Side-chain changes in a minibinder directed at an Entamoeba START domain-containing protein

The target was a START domain-containing protein from Entamoeba.

Target sequence: MLSSTITEFREYCLNNDEWQECLKDEIQTEYMRATKNNSVVSLKVISNDFKAFEPKEVYESICDPEFHKEWDPYLISWTVIDKKNEQTNVIRMLFKVPVITNREFVFDCETCCNERDGCEEYFIRFESTDSDKYPVSEGYVRGSIGLSGYLIRKENNQTVLYCIGNSDIGGVVPKWIVNNMAKSTVPTMLKGLREKLPKYKEWKNKQNEKK

Starting binder sequence: MSELERQIREAFALFEGDIRPQSQAIVKRLLAEHAEPFLAEPSDKTLEERLGEWFSFVVREVAREN

Here is the predicted structure of the unmutated complex.
């Protein structure tokens, strides 16, 4: 039984109603979504660029906090600062943001695996819910994560990755900067992941030897 | 002052305080040299979309010079 939050996220990934397709090629389709009262655009990418990997492999590489630095060039750190339950940790992410003051985000990271239609589905859901409980890091501007994350599963016997990004970078930043950064951030991050993923197992073994 | 110049100035004023000290000189130069010529070109895009494209250029130039 999926939690209500994961059920909502699954629908957000799979239902393209209210999403506007903005790019489609052989390996991925990109969508955007805006609302009348939302100053931050959501980006959804549906990618076929992970066919060579099993869903579990992709999921594990994304969930590894130390590996995130290898594939996300803007990430300074990813730290578990609290645990809400067995499936949900509270994460503090610190980011280098080009041109402007560095940002931090505090958000719930909910993970689970579910069997659906004879195939396993892997979920990683992000959302800032009560980040006000946690002090802002000195020298950082606190942003906020709207409903975001990953769904990885097989479709027609091939691994498909869904990625949703929604980030309010906080501070006094014009909407046109926020939305422009959002449009490039998710594709850039996914390209980094795809480039590093083939080496994840070797990288992980080397990290374990150094410990 | 043209409407375009006013809109550019207003957009930048909200942003200026959040620019890293290391990037301020480069950003001011790019604003002075490139923003109005870039944004004045005919386009079917909104001003907000064009400002976003100009900002992408700024990010690339700051990265190249640093």
């Amino acid at each position: 039984m999926l939690s209500s939050t994961i059920t909502e996220f699954r629908e957000y990934c799979l239902n393209n109603d209210e999403w506007q397709e903005c790019l489609k090629d052989e390996i991925q389709t990109e969508y955007m979504r805006a609302t009348k009262n939302n100053s931050v655009v959501s980006l959804k990418v549906i990618s076929n660029d992970f066919k060579a990997f099993e869903p579990k492999e992709v999921y594990e590489s994304i969930c590894d906090p130390e590996f995130h630095k290898e594939w996300d060039p803007y990430l300074i750190s990813w730290t578990v600062i609290d645990k809400k339950n067995e499936q949900t940790n509270v994460i503090r992410m610190l980011f280098k943001v080009p041109v402007i003051t560095n940002r931090e985000f505090v958000f719930d990271c909910e993970t689970c695996c579910n069997e659906r239609d004879g195939c396993e589905e892997y979920f990683i859901r992000f959302e800032s819910t009560d980040s006000d409980k946690y002090p802002v890091s000195e020298g950082y501007v606190r942003g906020s994560i709207g409903l975001s994350g990953y769904l990885i599963r097989k479709e027609n016997n091939q691994t498909v990755l869904y990625c949703i990004g929604n980030s309010d970078i906080g501070g006094v930043v014009p909407k046109w900067i926020v939305n422009n950064m959002a449009k490039s951030t998710v594709p850039t991050m996914l390209k980094g992941l795809r480039e590093k993923l083939p080496k994840y197992k070797e990288w992980k073994n080397k990290q374990n030897e150094k410990k | 002052m043209s409407e375009l110049e006013r809109q550019i100035r207003e957009a930048f004023a909200l942003f200026e305080g959040d620019i890293r000290p290391q990037s301020q000189a480069i950003v001011k130069r790019l604003l002075a040299e490139h923003a109005e010529p870039f944004l004045a070109e005919p386009s079917d895009k909104t001003l907000e979309e064009r400002l976003g494209e100009w900002f992408s250029f700024v990010v690339r130039e700051v990265a190249r010079e640093n």

All structures were modelled rather than measured, so every effect on binding is a prediction.

The first mutant, made with the starting binder as the template, carried glycine in place of Ala11, a residue of helix 1 that lay against target Trp176. It was predicted to associate with the target about as readily as the template, and was not kept. Gly11 only grazed target Pro174, and the hydrogen bonds from binder Gly52 and Ser56 to target Asn180 disappeared. Neither these bonds nor the alanine methyl group appeared to contribute much.

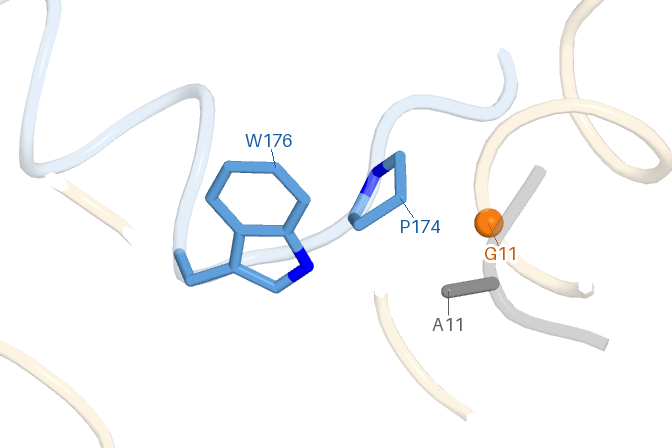
Glycine in place of Ala11 near target Pro174 and Trp176, with the old side chain in gray, the new residue in orange and target residues in blue. In every panel, a dashed line is a polar contact in that particular model; the description keeps to bonds found in a majority of the models.

Valine was next put in place of Gly52, in helix 3, whose backbone formed a hydrogen bond with target Asn180. In the model this mutant bound much like the template, which was retained. Val52 rested against Asn180 without that bond, binder Ser56 also lost its bond to Asn180, and binder Val59 reached target Val99. The site evidently had room for a side chain.

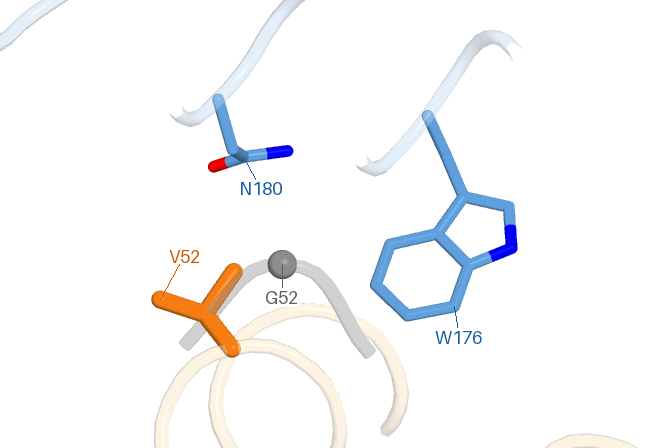
Valine in place of Gly52, with target Trp176 and Asn180.

Methionine in place of Ala11 put a long side chain where a methyl group had met target Trp176. This mutant was predicted to be a worse binder than the template and was set aside. It could not be placed reliably on the target, so no contacts could explain the result. Since glycine had been tolerated, crowding was one possibility.

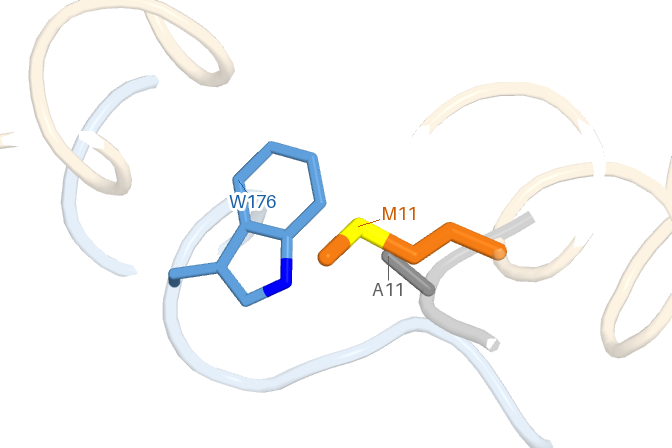
Methionine in place of Ala11, with target Trp176.

Methionine was also tried in place of Leu14, a helix 1 residue in marginal contact with target Val172. Computed binding was essentially unaltered, and leucine stayed. Met14 merely brushed target Val172 and Pro174, suggesting a position too peripheral for an exchange of similar hydrophobic residues to matter.

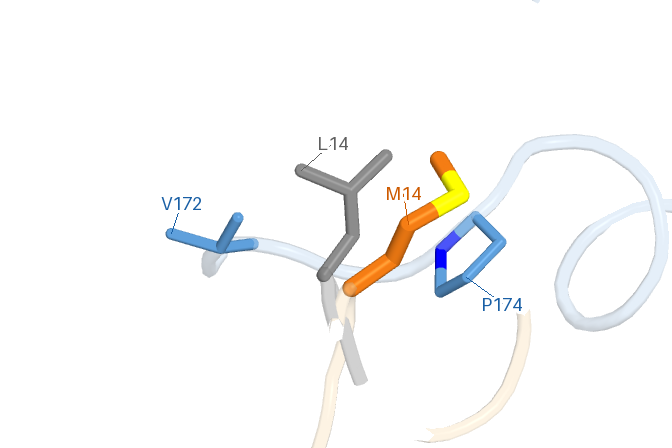
Methionine in place of Leu14, with target Val172 and Pro174.

The next mutant had tryptophan in place of Phe55, which projected from helix 3 onto a hydrophobic patch formed by target Val99, Trp176, Ile177 and Met181. It was predicted to associate more readily and became the template. Trp55 kept the contacts with Val99, Trp176 and Ile177, though not Met181, and binder Ala11 gained contact with target Pro174. The broader indole ring may have better filled the space between the target's Val99 loop and its Trp176 helix.

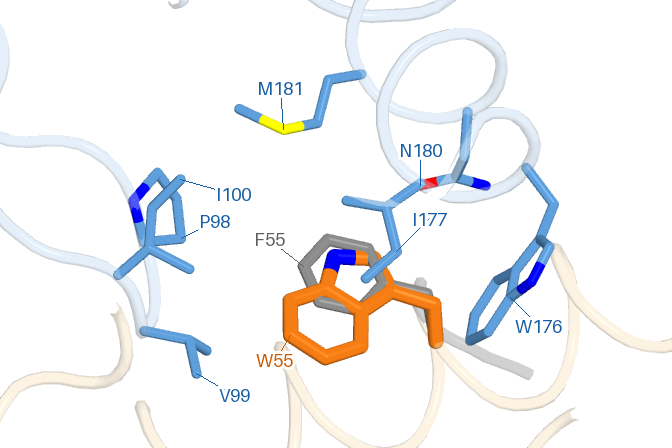
Tryptophan in place of Phe55, with target residues including Val99, Trp176, Ile177 and Met181.

Valine was then put in place of Trp55, whose ring touched target Val99, Trp176 and Ile177. The modelled mutant bound more loosely, so tryptophan was retained. Val55 still met Trp176 and Ile177 but was probably too short to bridge across to Val99. Binder Trp54 left target Trp176, and the hydrogen bonds to target Asn180 were lost. Gains by binder Gln7, which bonded to Trp176, and binder Ile19, which met Val99, apparently did not compensate.

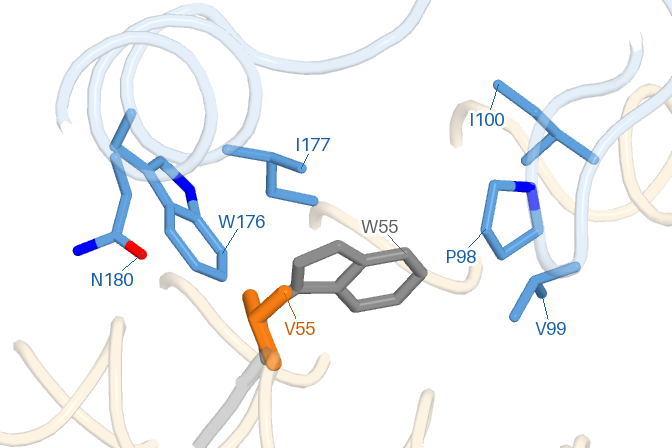
Valine in place of Trp55, with target residues including Val99, Trp176 and Ile177.

Tyrosine in place of Trp55 presented a different aromatic ring to the same target residues, Val99, Trp176 and Ile177. This mutant was predicted to be a far worse binder than the template and was dropped. Tyr55 lay against target Ile177 and Met181, having lost Val99 and Trp176, and binder Trp54 also parted from Trp176. Size alone seemed an inadequate explanation, since the smaller valine had cost less. The hydroxyl group may have been poorly accommodated among nonpolar side chains.

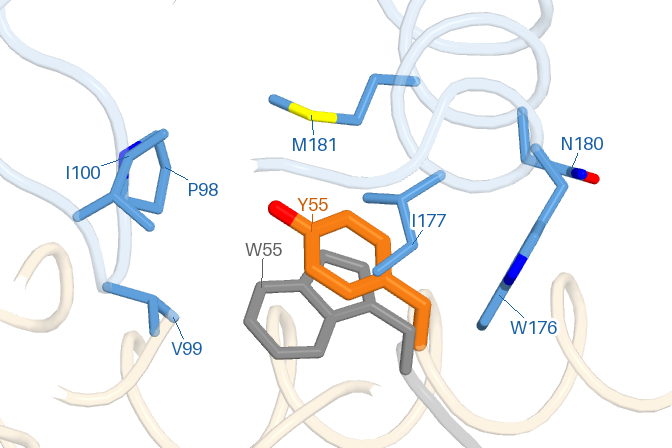
Tyrosine in place of Trp55, with target residues including Val99, Trp176, Ile177 and Met181.

Glutamine was introduced in place of Leu51, which sat a helical turn from binder Trp55 and leaned on target Trp176. The computation showed about the same binding, and the template was unchanged. Gln51 still lay against Trp176, as did binder Ile8 in this mutant. The methylene groups of glutamine may have supplied enough nonpolar surface to stand in for leucine.

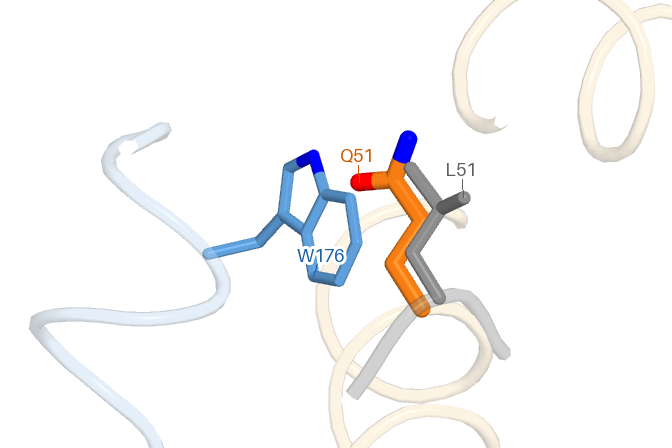
Glutamine in place of Leu51, with target Trp176.

Methionine in place of Leu51 brought a flexible, nonpolar chain to the same contact with target Trp176. The mutant was expected to associate about as readily as the template and was not carried forward. Met51 preserved the contact, while binder Ala11 lost its own with target Pro174. Like glutamine, methionine could presumably bend to fit against the indole ring.

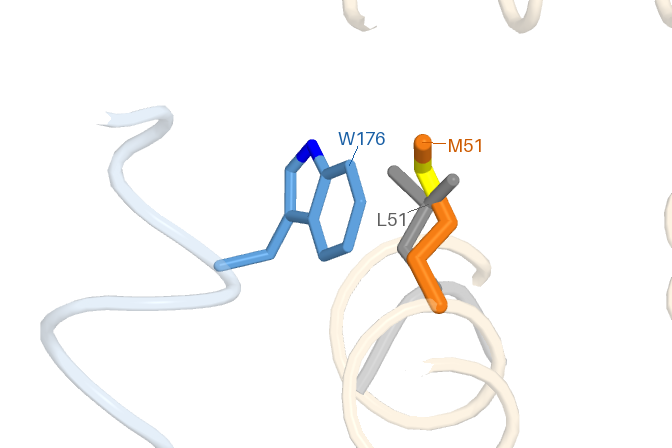
Methionine in place of Leu51, with target Trp176.

Lysine was then put in place of Arg20, in the loop after helix 1. The arginine lay along target Val99 and Ile100, formed hydrogen bonds to the backbone of target Val97 and Ile100, and paired its own backbone with that of Val99. The mutant was predicted to bind more tightly and became the template, now holding both Trp55 and Lys20. The lysine gave up the bond to Ile100 but kept the other contacts, settled against target Thr101, and formed a hydrogen bond to target Asn102, as arginine had in the starting binder. Elsewhere, binder Gln7 bonded to target Trp176, binder Trp54 left it, and the bonds to target Asn180 were lost. The slimmer lysine may have fitted this target loop better than the broad guanidinium group.

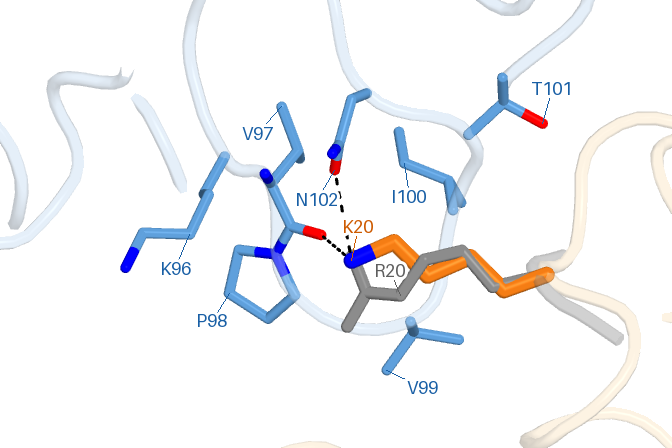
Lysine in place of Arg20, with the target segment from Lys96 to Asn102.

Serine was tried in place of Gly52, which by now only skimmed target Asn180. The mutant was predicted to be about as good a binder as the template, and glycine stayed. Ser52 formed hydrogen bonds to Asn180 through both backbone and side chain, and binder Ser56 regained its bond there. Such bonds probably offered little net benefit because they replaced similar ones with water.

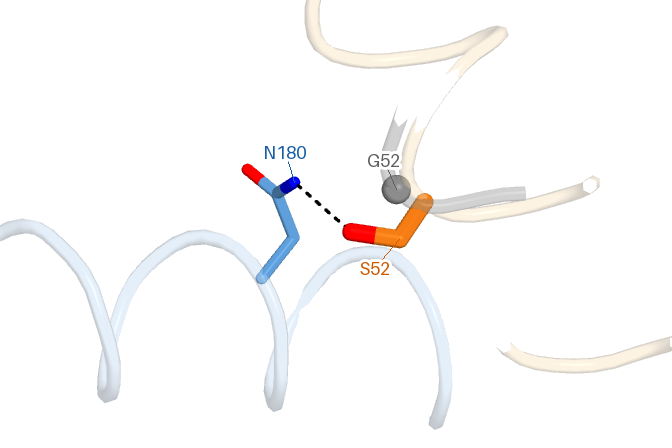
Serine in place of Gly52, with target Asn180.

Aspartate in place of Ala11 introduced a charge where alanine, in this template, touched target Pro174. Computed binding was about the same, and the change was not adopted. Asp11 met both Pro174 and target Trp176 and formed a hydrogen bond with the latter, while binder Gln7 lost its own. Binder Glu48 and Gly52 bonded to target Asn179 and Asn180, respectively, and binder Trp54 returned to Trp176. The cost of partly burying a carboxylate may have offset these gains.

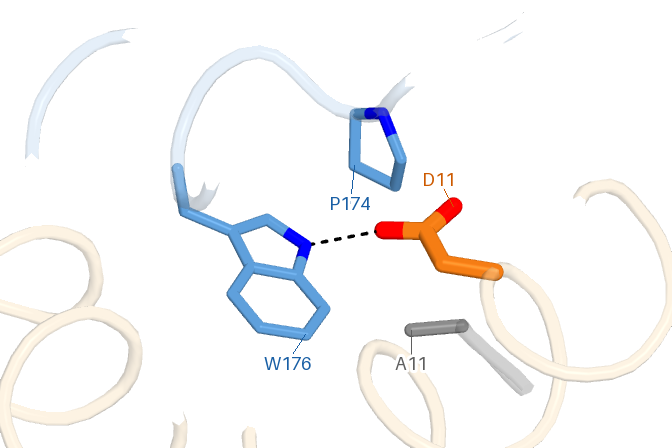
Aspartate in place of Ala11, with target Pro174 and Trp176.

The next mutant carried isoleucine in place of Phe15, whose ring extended from helix 1 to target Ile100, Val172, Pro174 and Ile177. It was predicted to associate more readily, and Ile15 joined Lys20 and Trp55 in the template. The isoleucine touched only target Ile100 and Val173, binder Asp18 came to rest on Ile100, and binder Gln7 lost its bond to target Trp176. The narrower set of contacts did not itself explain the gain, although a compact side chain may have let the end of helix 1 sit more snugly against the target.

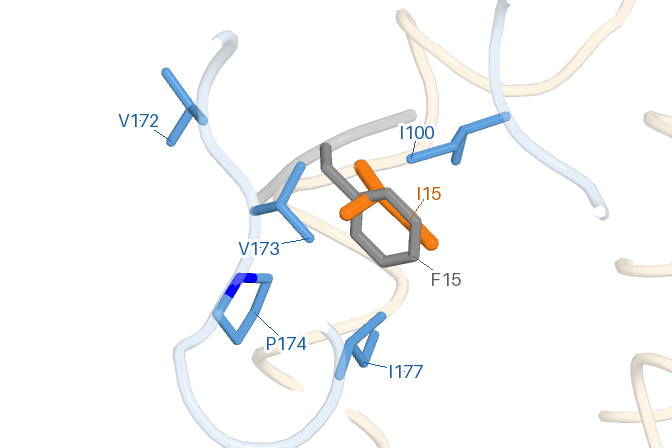
Isoleucine in place of Phe15, with target Ile100, Val172, Val173, Pro174 and Ile177.

Phenylalanine was then put in place of Leu51, which still leaned on target Trp176. In the model this mutant bound far more loosely, and it was discarded. Phe51 reached both Trp176 and target Ile177, binder Leu47 and Glu48 met Trp176, and the Glu48 backbone bonded to target Asn180. However, binder Ala11, Ile15 and Trp55 lost contact with target Pro174, Ile100 and Ile177, respectively. The rigid ring seemed to have won its place by displacing more valuable packing.

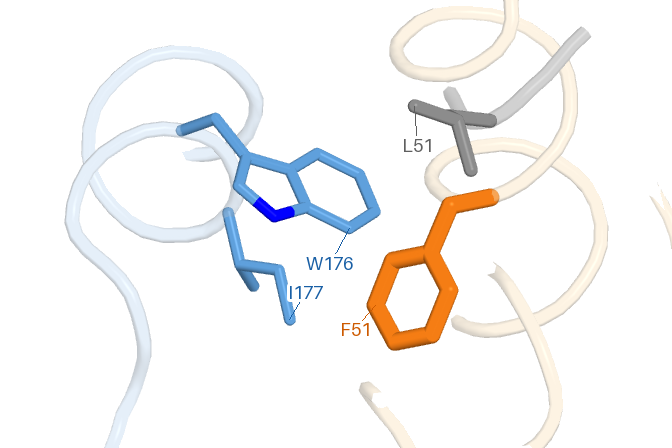
Phenylalanine in place of Leu51, with target Trp176 and Ile177.

Isoleucine in place of Leu51 altered the branching, but not the size, of the side chain facing target Trp176. The mutant was predicted to be a far worse binder than the template, so leucine remained. Ile51 still touched Trp176, and binder Glu48 bonded to target Asn179, but binder Ile15 shifted from target Ile100 to Pro174 and Ile177, and binder Trp55 lost a contact with target Met181 that it made in this template. Branching next to the backbone may have shifted the helix on the target. Both this mutant and the phenylalanine one separated Ile15 from Ile100, although the tolerated glutamine and methionine had been tested only before Ile15 and Lys20 were present.

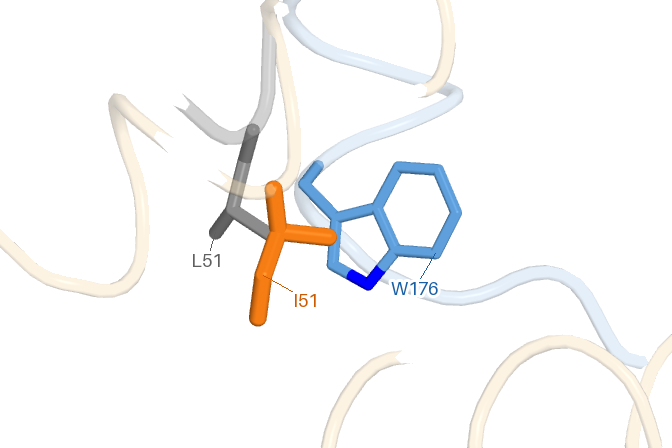
Isoleucine in place of Leu51, with target Trp176.

Arginine was put in place of Glu65, near the end of helix 3, which had no persistent contact with the target. Computed binding was essentially unaltered, and the template stood. Arg65 likewise found no stable partner, so the charge reversal was probably too remote to matter.

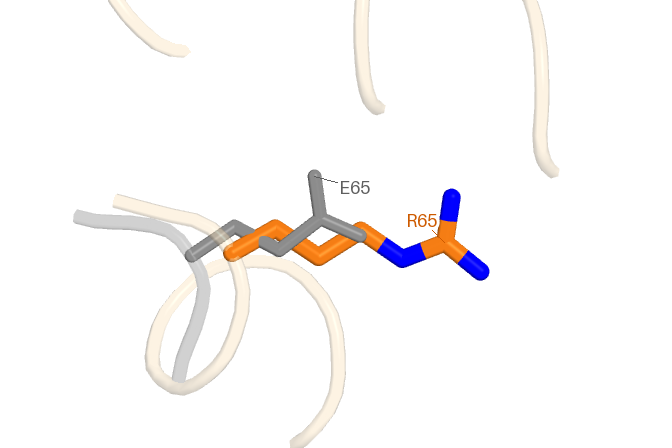
Arginine in place of Glu65, with no target residue near enough to be drawn.

The best design overall combined isoleucine in place of Phe15, lysine in place of Arg20 and tryptophan in place of Phe55. It was predicted to bind far better than the starting binder, and its interface was modelled with confidence.

Final binder sequence: MSELERQIREAFALIEGDIKPQSQAIVKRLLAEHAEPFLAEPSDKTLEERLGEWWSFVVREVAREN

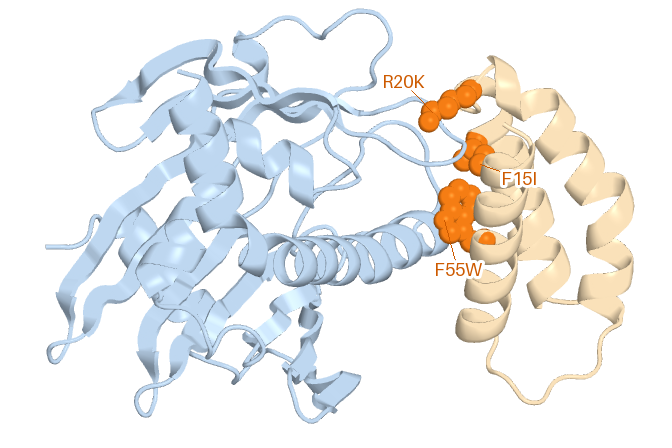
The whole final complex, with the target in pale blue, the binder in pale orange and the changed side chains Ile15, Lys20 and Trp55 as orange spheres.

Taken together, the predictions favored a binder that covered the target's hydrophobic patch while forming hydrogen bonds along the neighboring loop. They preferred tryptophan at binder position 55, finally lodged against target Val99, Ile177 and Met181, isoleucine over phenylalanine at position 15, against target Ile100 and Val173, and lysine over arginine at position 20, along target Val97 to Asn102. Leucine suited position 51, against target Trp176, as did flexible side chains on an earlier template. Binder Asp18 formed hydrogen bonds with target Thr101 and a salt bridge with target Arg103, while binder Ile19 and Val62 covered target Val99 and binder Val59 met target Pro98, but these positions were never varied.

The predictions disfavored valine and especially tyrosine at binder position 55, phenylalanine or isoleucine at position 51, and methionine at position 11, where shorter side chains were accepted. They were largely indifferent to the changes at positions 14, 52 and 65, and to added hydrogen bonds with target Asn180. What they appeared to reward was the fit of the central side chains, more than the accumulation of contacts around them.